Q: The target is malonic semialdehyde reductase from Acetobacteraceae.

Target sequence: MTYEQTPVSQHDNEHSSTLALPGEAEKGNLSAIPGLAHLASPPQSGAGGGGAAGQRERQNAADLTSLFTAHRTASGFSSKPVEAGTIRRLYDLARLGPTSGNCAPARFAFITSASARQRMLEALSPGNRDKVAQAPLMVVVGQDPLFFDHLPKLNPQQPLRDWFASDVGLSEETAFRNSTLQGAYMLMAARALGLATLPLSGFDAPLVEDMFLREQGWQANFLIAMGWPSEDTSSGPGPRLPRLLFEEACLCL

Starting minibinder: MKLELEKVLLKSGRILKARHYEKIVYDVDTNEIMVYFKGYPPRPVKPKRVLSYKYKGVWYLLPQ

Predicted structure:
Amino acid sequence: MTYEQTPVSQHDNEHSSTLALPGEAEKGNLSAIPGLAHLASPPQSGAGGGGAAGQRERQNAADLTSLFTAHRTASGFSSKPVEAGTIRRLYDLARLGPTSGNCAPARFAFITSASARQRMLEALSPGNRDKVAQAPLMVVVGQDPLFFDHLPKLNPQQPLRDWFASDVGLSEETAFRNSTLQGAYMLMAARALGLATLPLSGFDAPLVEDMFLREQGWQANFLIAMGWPSEDTSSGPGPRLPRLLFEEACLCL
Amino acid sequence: MKLELEKVLLKSGRILKARHYEKIVYDVDTNEIMVYFKGYPPRPVKPKRVLSYKYKGVWYLLPQ
């Protein structure tokens, strides 16, 4: 049986927010999300304690809101550019995430110039072009098939370079799995910094590789459109699409 | 006899694609698949990880 991977369908739900939850729900009230009431803070959590514990509880609730429950994109992106300092900070945060053996195979291309963004649009599926035409930043999450050459520096305690060099099947699977993880760290870092994000897999990977990654020898894994949230005040983001319940997706063994 | 492959389907479901490398070569006589990178020694694909390979548009099972 041959395996040819079709692009994964993209939904405009990368911003974690509550389904059909205006007002308090748009601020990330976990009690209004089916199956998540047990993660919600009590109504007066932290109100009676102004000390370090109370601050920590309020900070933890705000962190969950920024990372998971709040919407980030509903109608598009602001025209405000994502500055070079913010892009550097995105990577500096994302690189802190763990990878197997500290292998760190992800390679990122940040597409910022008008000409490069126009070329990128030509590589997108037609449906994705409209969604991202206004994004000031496109991130190519790539992978380096020779990532293991950095392991003597990144993990000097283990002789992993030759282990991967002698087994291309293993190294390619490791690169795909761990660059996907690092792409998710990048997406979460963007949310933590207040950016709206839209991950995409509907693109012509050979074309993206030829346009942007050819000299580096990197492979394209997926894309993330990024930008500051739209300033539209007429309506918030649409409701989050349904998610599987714990009992549908999880086992406790 | 050596065949230049287009793709290698791994049992994990991942696909090695020749366009990502200099070439992928299957030696029919030794049952060995080697991946060539520019400036590097050839790197093996262990036969136990391979399900099939694509050569001139056709998929074949790798002998086990």

A: Every structure and binding outcome here is computed rather than measured.

Q: The first variant of the binder is L9I/F37L/Y40F. Leu9 has no steady contact, Phe37 rests on the target's Pro145 and Leu146, and Tyr40 touches Leu146 and hydrogen-bonds to Asp149. Should it bind worse than its parent sequence, the starting design?

A: Yes, it is predicted to bind worse. Ile9 stays out of contact, while Leu37 and Phe40 reach only Leu146. The smaller side chain at 37 or the missing hydroxyl at 40 may be responsible, but the changes come together, so neither can be singled out.

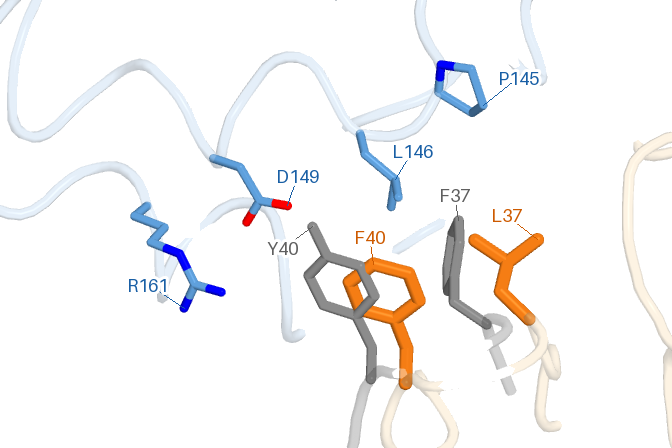
Y40F and F37L are shown by the target's Pro145, Leu146 and Asp149, with old side chains gray, new ones orange and target residues blue. Dashes in these pictures mark polar contacts in a single prediction; only those that persist from model to model count as bonds in the text.

Q: In R19Y/H20R/M34E, the binder's Arg19 contacts the target's Pro206 and forms salt bridges with Glu209 and Asp210. His20 hydrogen-bonds to Glu209 and Gln219, and Met34 has no lasting contact. Would this tighten or loosen the grip?

A: Tighten it, by prediction, so this becomes the parent sequence. Tyr19 lies against Pro206, Arg20 takes over the salt bridge to Glu209 and leans on Gln219, and Glu34 stays clear. The binder's Phe37 also gains the target's Gly217, and its Lys38 bonds to the backbone of Gln216. A ring against proline beside a charge pair is plausible chemistry, though the credit belongs to the whole set.

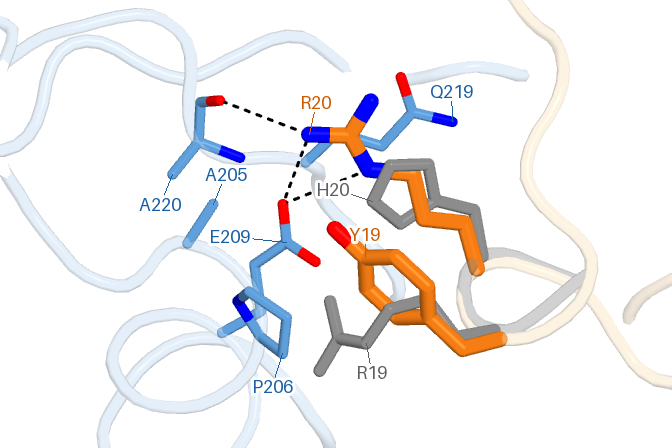
R19Y and H20R are shown by the target's Pro206, Glu209 and Gln219.

Q: The binder's Lys48 sits in a loop with no steady target contact. What verdict would you give K48R?

A: Neutral; predicted binding is flat, and the parent sequence stays. Arg48 only grazes the target's Asp167, probably too lightly to matter.

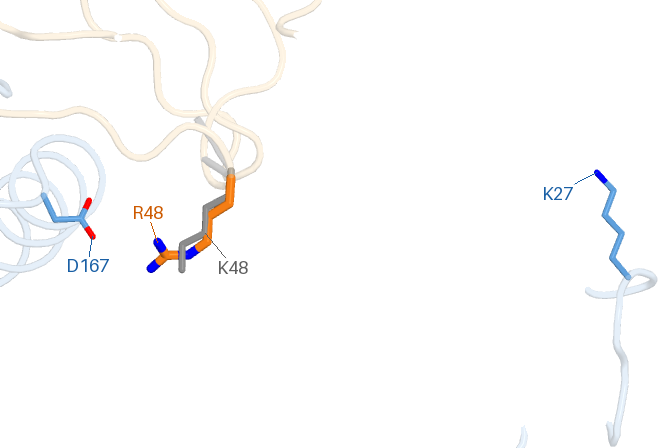
K48R is shown with the target's Lys27 and Asp167.

Q: Next door, the binder's Arg49 lies against the target's Asp167 and Gly169, with a salt bridge to the aspartate. Is R49Q an upgrade?

A: No, a predicted downgrade. Gln49 hydrogen-bonds to Asp167 but loses the packing and the charge pairing, which suggests that this acidic loop prefers a long, positive side chain.

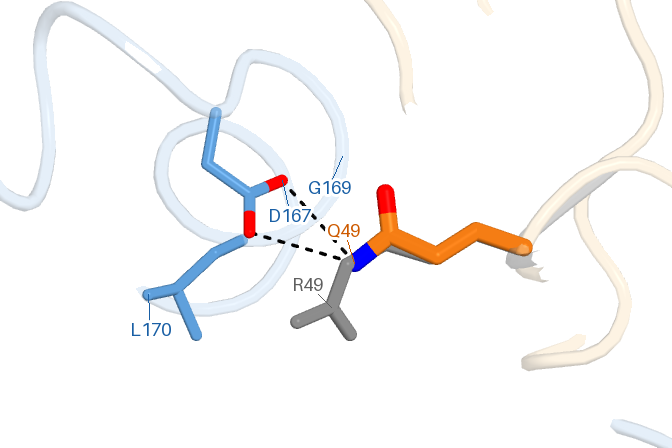
R49Q is shown by the target's Asp167, Gly169 and Leu170.

Q: The binder's Lys38 touches the target's Leu146 and bonds to the backbone of Gln216. Would K38Y count as affinity-maturing?

A: No, it sharply erodes predicted affinity. Tyr38 finds no stable contact, and its neighbour Phe37 loses the target's Gly217. A flexible lysine can probably reach that backbone where a stiff ring cannot.

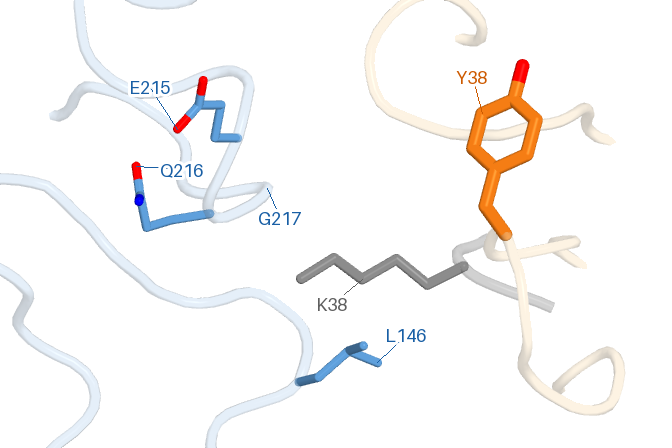
K38Y is shown by the target's Leu146, Gln216 and Gly217.

Q: Ser12, in a binder loop, just brushes the target's Glu173. Does S12V give the target a stronger partner?

A: No, a far weaker one in the predictions, with no reliable bound arrangement. So light a contact doesn't explain this. One possibility is that branched valine suits the loop's shape poorly.

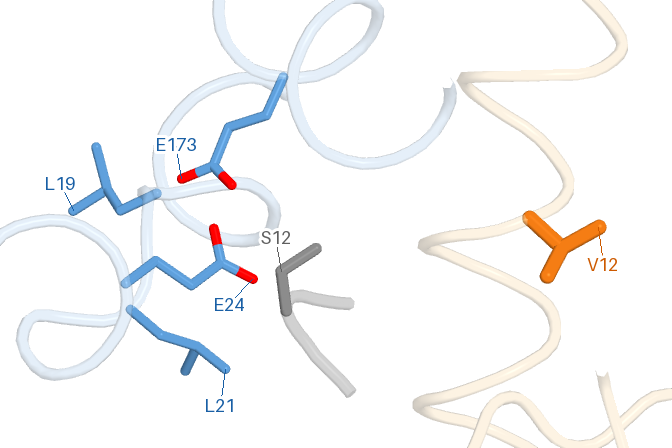
S12V is laid onto the parent's pose, with the target's Leu19, Leu21, Glu24 and Glu173.

Q: Consider R14Y/R20Q/V35I. The binder's Arg14 rests on the target's Glu173 and Phe176, Arg20 pairs with Glu209 and touches Gln219, and Val35 meets Val168. Should this bind worse than the parent sequence?

A: Yes, it is expected to bind worse, and the binder shifts position. Tyr14 keeps the old contacts and adds a hydrogen bond to Glu172, Gln20 trades the salt bridge for a hydrogen bond, and Ile35 still meets Val168. Removing positive charge near glutamates may be the cost, though no change is isolated.

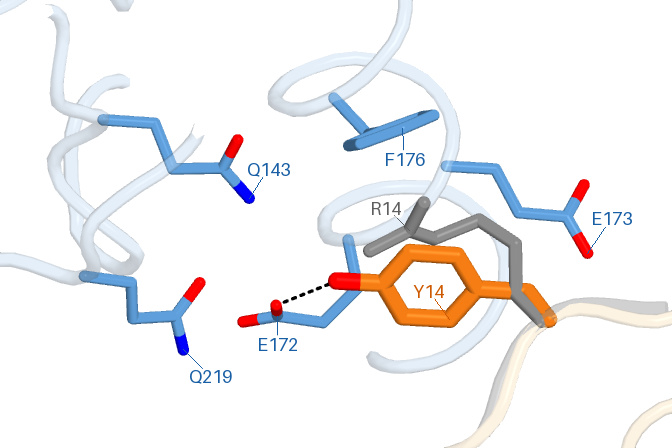
R14Y is shown by the target's Glu172, Glu173 and Phe176.

Q: In L16F/Y19R/P44G, the binder's Leu16 sits against the target's Val168 and Glu172, and Tyr19 against Pro206. Pro44 touches Ser166 and makes a backbone-to-backbone hydrogen bond with Val168. Would the grip tighten or loosen?

A: It is predicted to loosen greatly, and no trustworthy pose emerges. Phenylalanine may crowd position 16, or glycine may make the loop too floppy. Arg19 works in the starting design, but its share here is unknown.

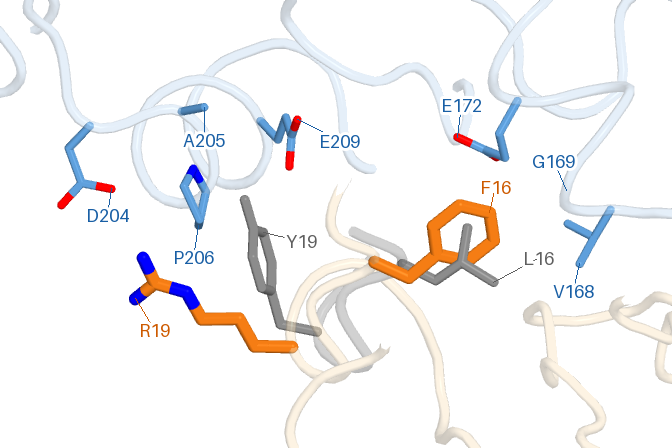
L16F and Y19R are shown with the target's Val168, Glu172, Pro206 and Glu209.

Q: The binder's Tyr40 lies on the target's Leu146 and hydrogen-bonds to Asp149. What is the verdict on Y40R?

A: Very favourable; predicted binding rises a long way, and this becomes the parent sequence. Arg40 keeps Leu146 and forms a salt bridge with Asp149, which apparently outweighs the like charge of the target's nearby Arg161. Elsewhere, the binder's Arg14 leaves Glu173 and pairs with Glu172, its Tyr21 switches its hydrogen bond from Glu172 to Gln219, and its Arg49 reaches Leu170. These adjustments may contribute too.

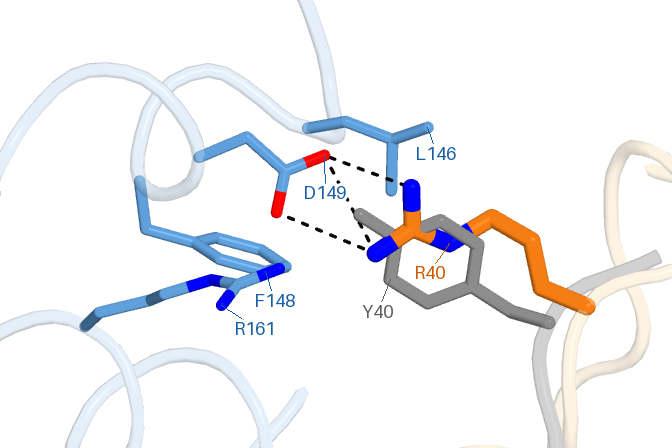
Y40R is shown by the target's Leu146, Asp149 and Arg161.

Q: Take Y19H/F37H/P44R. The binder's Tyr19 covers the target's Pro206, Phe37 spans Pro145, Leu146 and Gly217, and Pro44 meets Ser166 and the backbone of Val168. Is it an upgrade?

A: No, a large predicted downgrade, with a shifted pose. His19 only skims Glu209 and Arg214, His37 retains just Leu146, and Arg44 keeps the backbone bond but loses Ser166. The binder's Arg14, Tyr21 and Lys38 also lose polar links. Poorer nonpolar packing is a likely cause, though it cannot be assigned to one position.

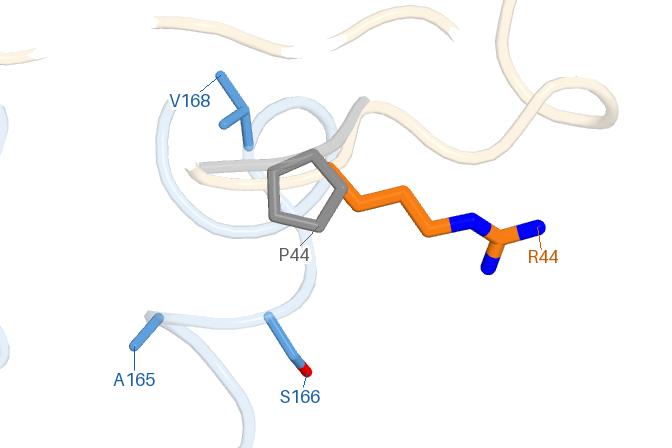
P44R is shown by the target's Ala165, Ser166 and Val168.

Q: Leu16, on a binder strand, nestles against the target's Val168 and Glu172. Would L16M mature affinity?

A: No, computed affinity falls steeply. Met16 holds Val168 but lets go of Glu172. The binder's Arg14 loses its salt bridge, Tyr21 swings back from Gln219 to Glu172, and Phe37 leaves Gly217. Leucine's branched shape seems to matter, beyond simply being nonpolar.

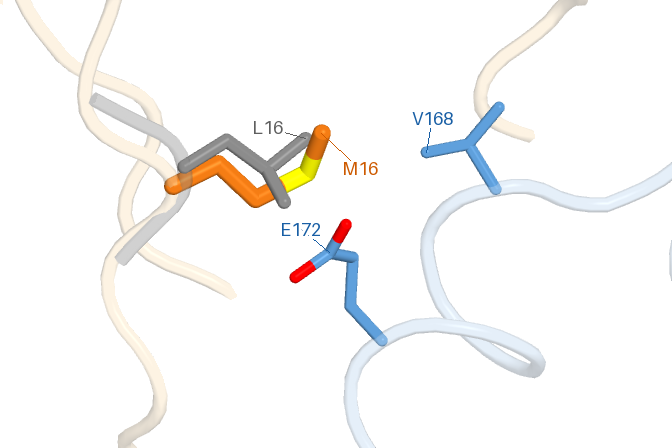
L16M is shown by the target's Val168 and Glu172.

Q: The binder's Lys46 lies along the target's Asp167 and forms a salt bridge with it. Does K46P make a stronger partner?

A: No, a much weaker one, as modelled. Pro46 still touches Asp167 but has no charge to pair with it, and the binder's Arg14, Tyr21 and Phe37 each lose an interaction. Proline also constrains the backbone, so both charge and loop shape may be involved.

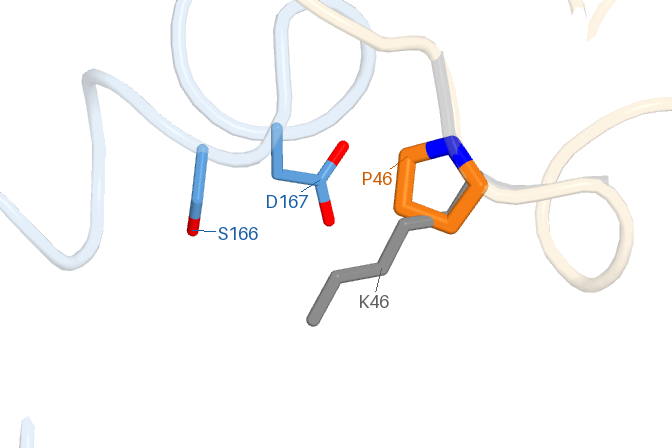
K46P is shown by the target's Ser166 and Asp167.

Q: The binder's Arg43 packs against the target's Phe148, Ala165 and Val168, and hydrogen-bonds to Ser171 and the backbone of Phe164 and Ala165. Should R43Y bind worse?

A: No, it is predicted to bind about the same, so the parent sequence stays. Tyr43 gives up the hydrogen bonds and rests on Leu146, Phe148 and Ala165. Ring packing in this largely nonpolar patch may make up the difference.

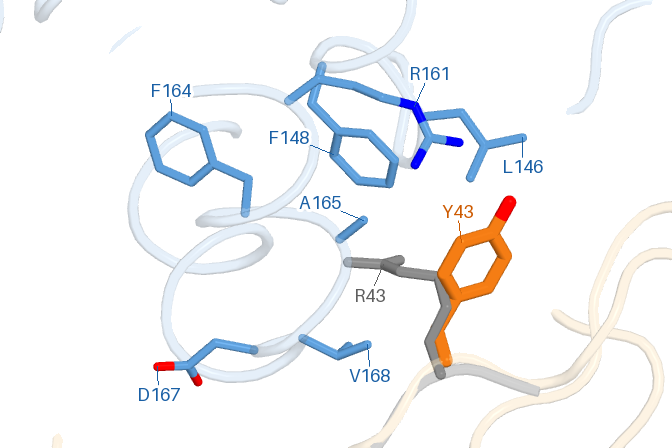
R43Y is shown by the target's Leu146, Phe148, Ala165 and Val168.

Q: In R20S/V35Q/V45W, the binder's Arg20 engages the target's Glu209 and Gln219, while Val35 and Val45 both touch Val168. Tighter or looser?

A: Far looser by prediction, with no dependable pose. Serine cannot form the salt bridge, glutamine puts a polar group beside Val168, and tryptophan may be too bulky there. Any of these could contribute.

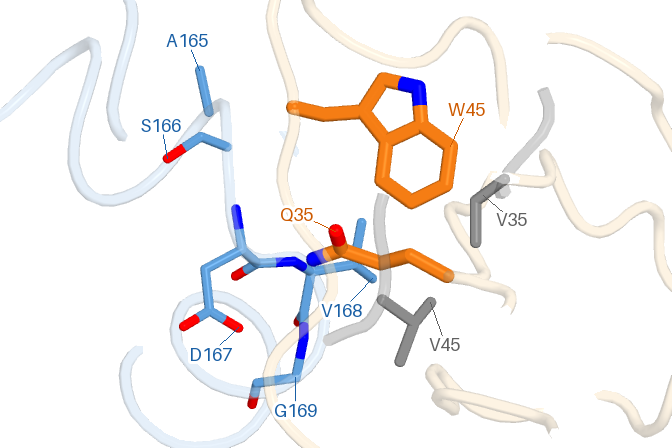
V45W and V35Q are laid onto the parent's pose, by the target's Asp167, Val168 and Gly169.

Q: Back at the binder's Leu16, against the target's Val168 and Glu172, what verdict would you give L16K?

A: Strongly unfavourable; predicted binding drops and the model finds no convincing complex. Although Glu172 is close, a charge probably sits badly beside Val168. Together with the methionine result, this points to a need for a snug nonpolar fit.

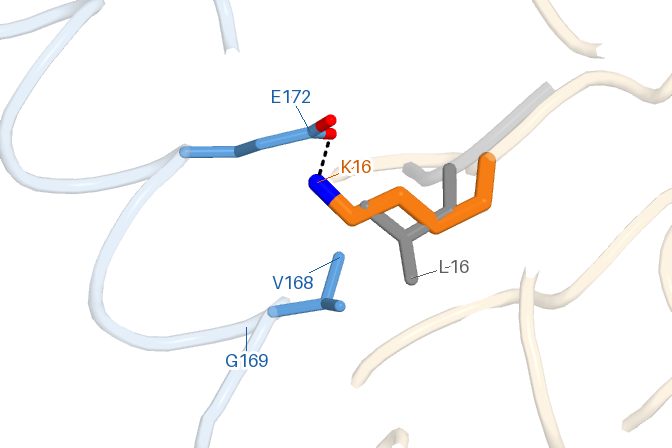
L16K is shown with the target's Val168, Gly169 and Glu172.

Q: The binder's Arg20 pairs with the target's Glu209 and leans on Gln219. Is R20D an upgrade?

A: No, a severe predicted downgrade. Asp20 still touches Gln219 but places a negative charge beside Glu209. The pose moves, and the binder's Tyr21 loses its bond to Gln219. Repulsion replacing attraction is the likely reason, consistent with the setbacks for variants carrying glutamine or serine here.

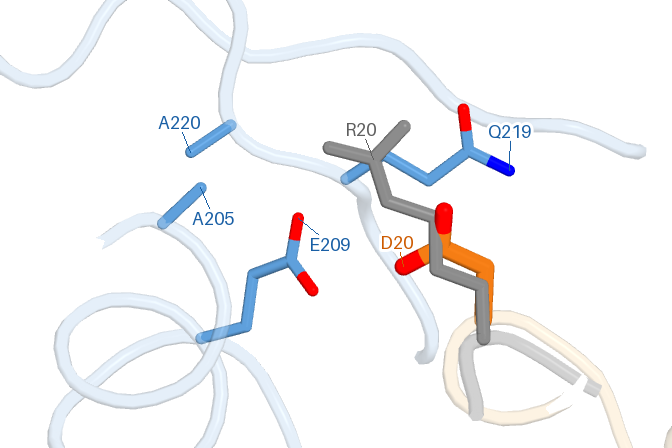
R20D is shown by the target's Glu209 and Gln219.

Q: The binder's Arg14 has a salt bridge to the target's Glu172 and rests on Phe176. Would R14W be affinity-maturing?

A: No, expected affinity erodes badly. Trp14 spreads across Glu172, Glu173 and Phe176 but cannot pair charges. The binder's Ser12 and Tyr21 bond to those glutamates, while its links to the target's Gln216, Gly217 and Gln219 disappear. As the tyrosine variant also hints, a ring seems a poor substitute for positive charge here.

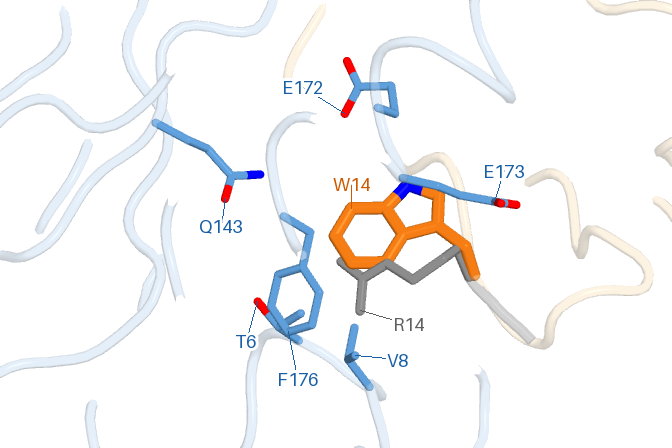
R14W is shown by the target's Glu172, Glu173 and Phe176.

Q: Return to the binder's Arg43, with its hydrogen bonds and its packing against the target's Phe148, Ala165 and Val168. Does R43L offer a stronger partner?

A: No, an equivalent one in the predictions, and the parent sequence stays. Leu43 touches Phe148 and Val168 without hydrogen bonds. Other contacts reshuffle, with gains at the target's Asp167 and Glu173 and losses that include Gln216 and Gly217. Since tyrosine also holds level, arginine's bonds appear replaceable by nonpolar packing.

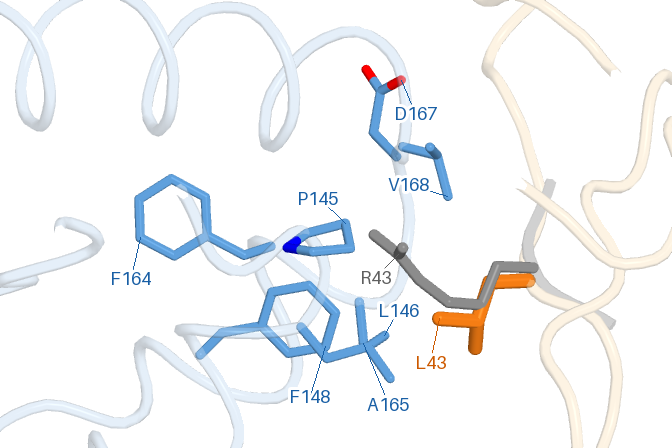
R43L is shown by the target's Phe148, Ala165 and Val168.

Q: Which design comes out best overall?

A: The one carrying R19Y/H20R/M34E/Y40R. It is predicted to bind far better than the start, with a confidently modelled interface.

Final sequence: MKLELEKVLLKSGRILKAYRYEKIVYDVDTNEIEVYFKGRPPRPVKPKRVLSYKYKGVWYLLPQ

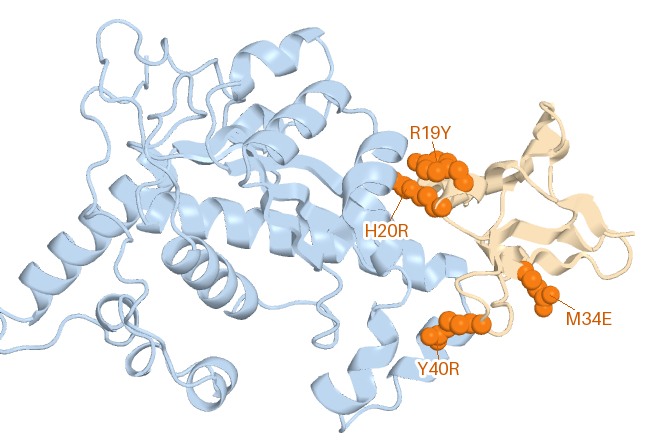
The final complex has the target in pale blue, the binder in pale orange and the side chains that differ from the start as orange spheres.

Q: What does this target want from a binder?

A: The predictions favor positive side chains facing its acidic residues: the binder's Arg40 at Asp149, Arg20 at Glu209, Arg14 at Glu172, and Lys46 and Arg49 at Asp167. They also favor the binder's Lys38 reaching the backbone of the target's Gln216. Extra contact from a large ring does not appear to replace the charge at 14.

Among those charges, they favor close nonpolar packing, most clearly the binder's Leu16 against the target's Val168. The evidence for keeping the binder's Val35 and Val45 on Val168, Phe37 on Pro145 and Leu146, Tyr19 on Pro206 and Pro44 by Ser166 is less direct, because those positions change only in groups.

Binder position 43 accepts arginine, tyrosine or leucine, and 48 takes lysine or arginine. The predictions argue against an acid at 20, glutamine at 49, proline at 46, tyrosine at 38, tryptophan at 14, methionine or lysine at 16, and valine at 12, even though Ser12 hardly meets the target.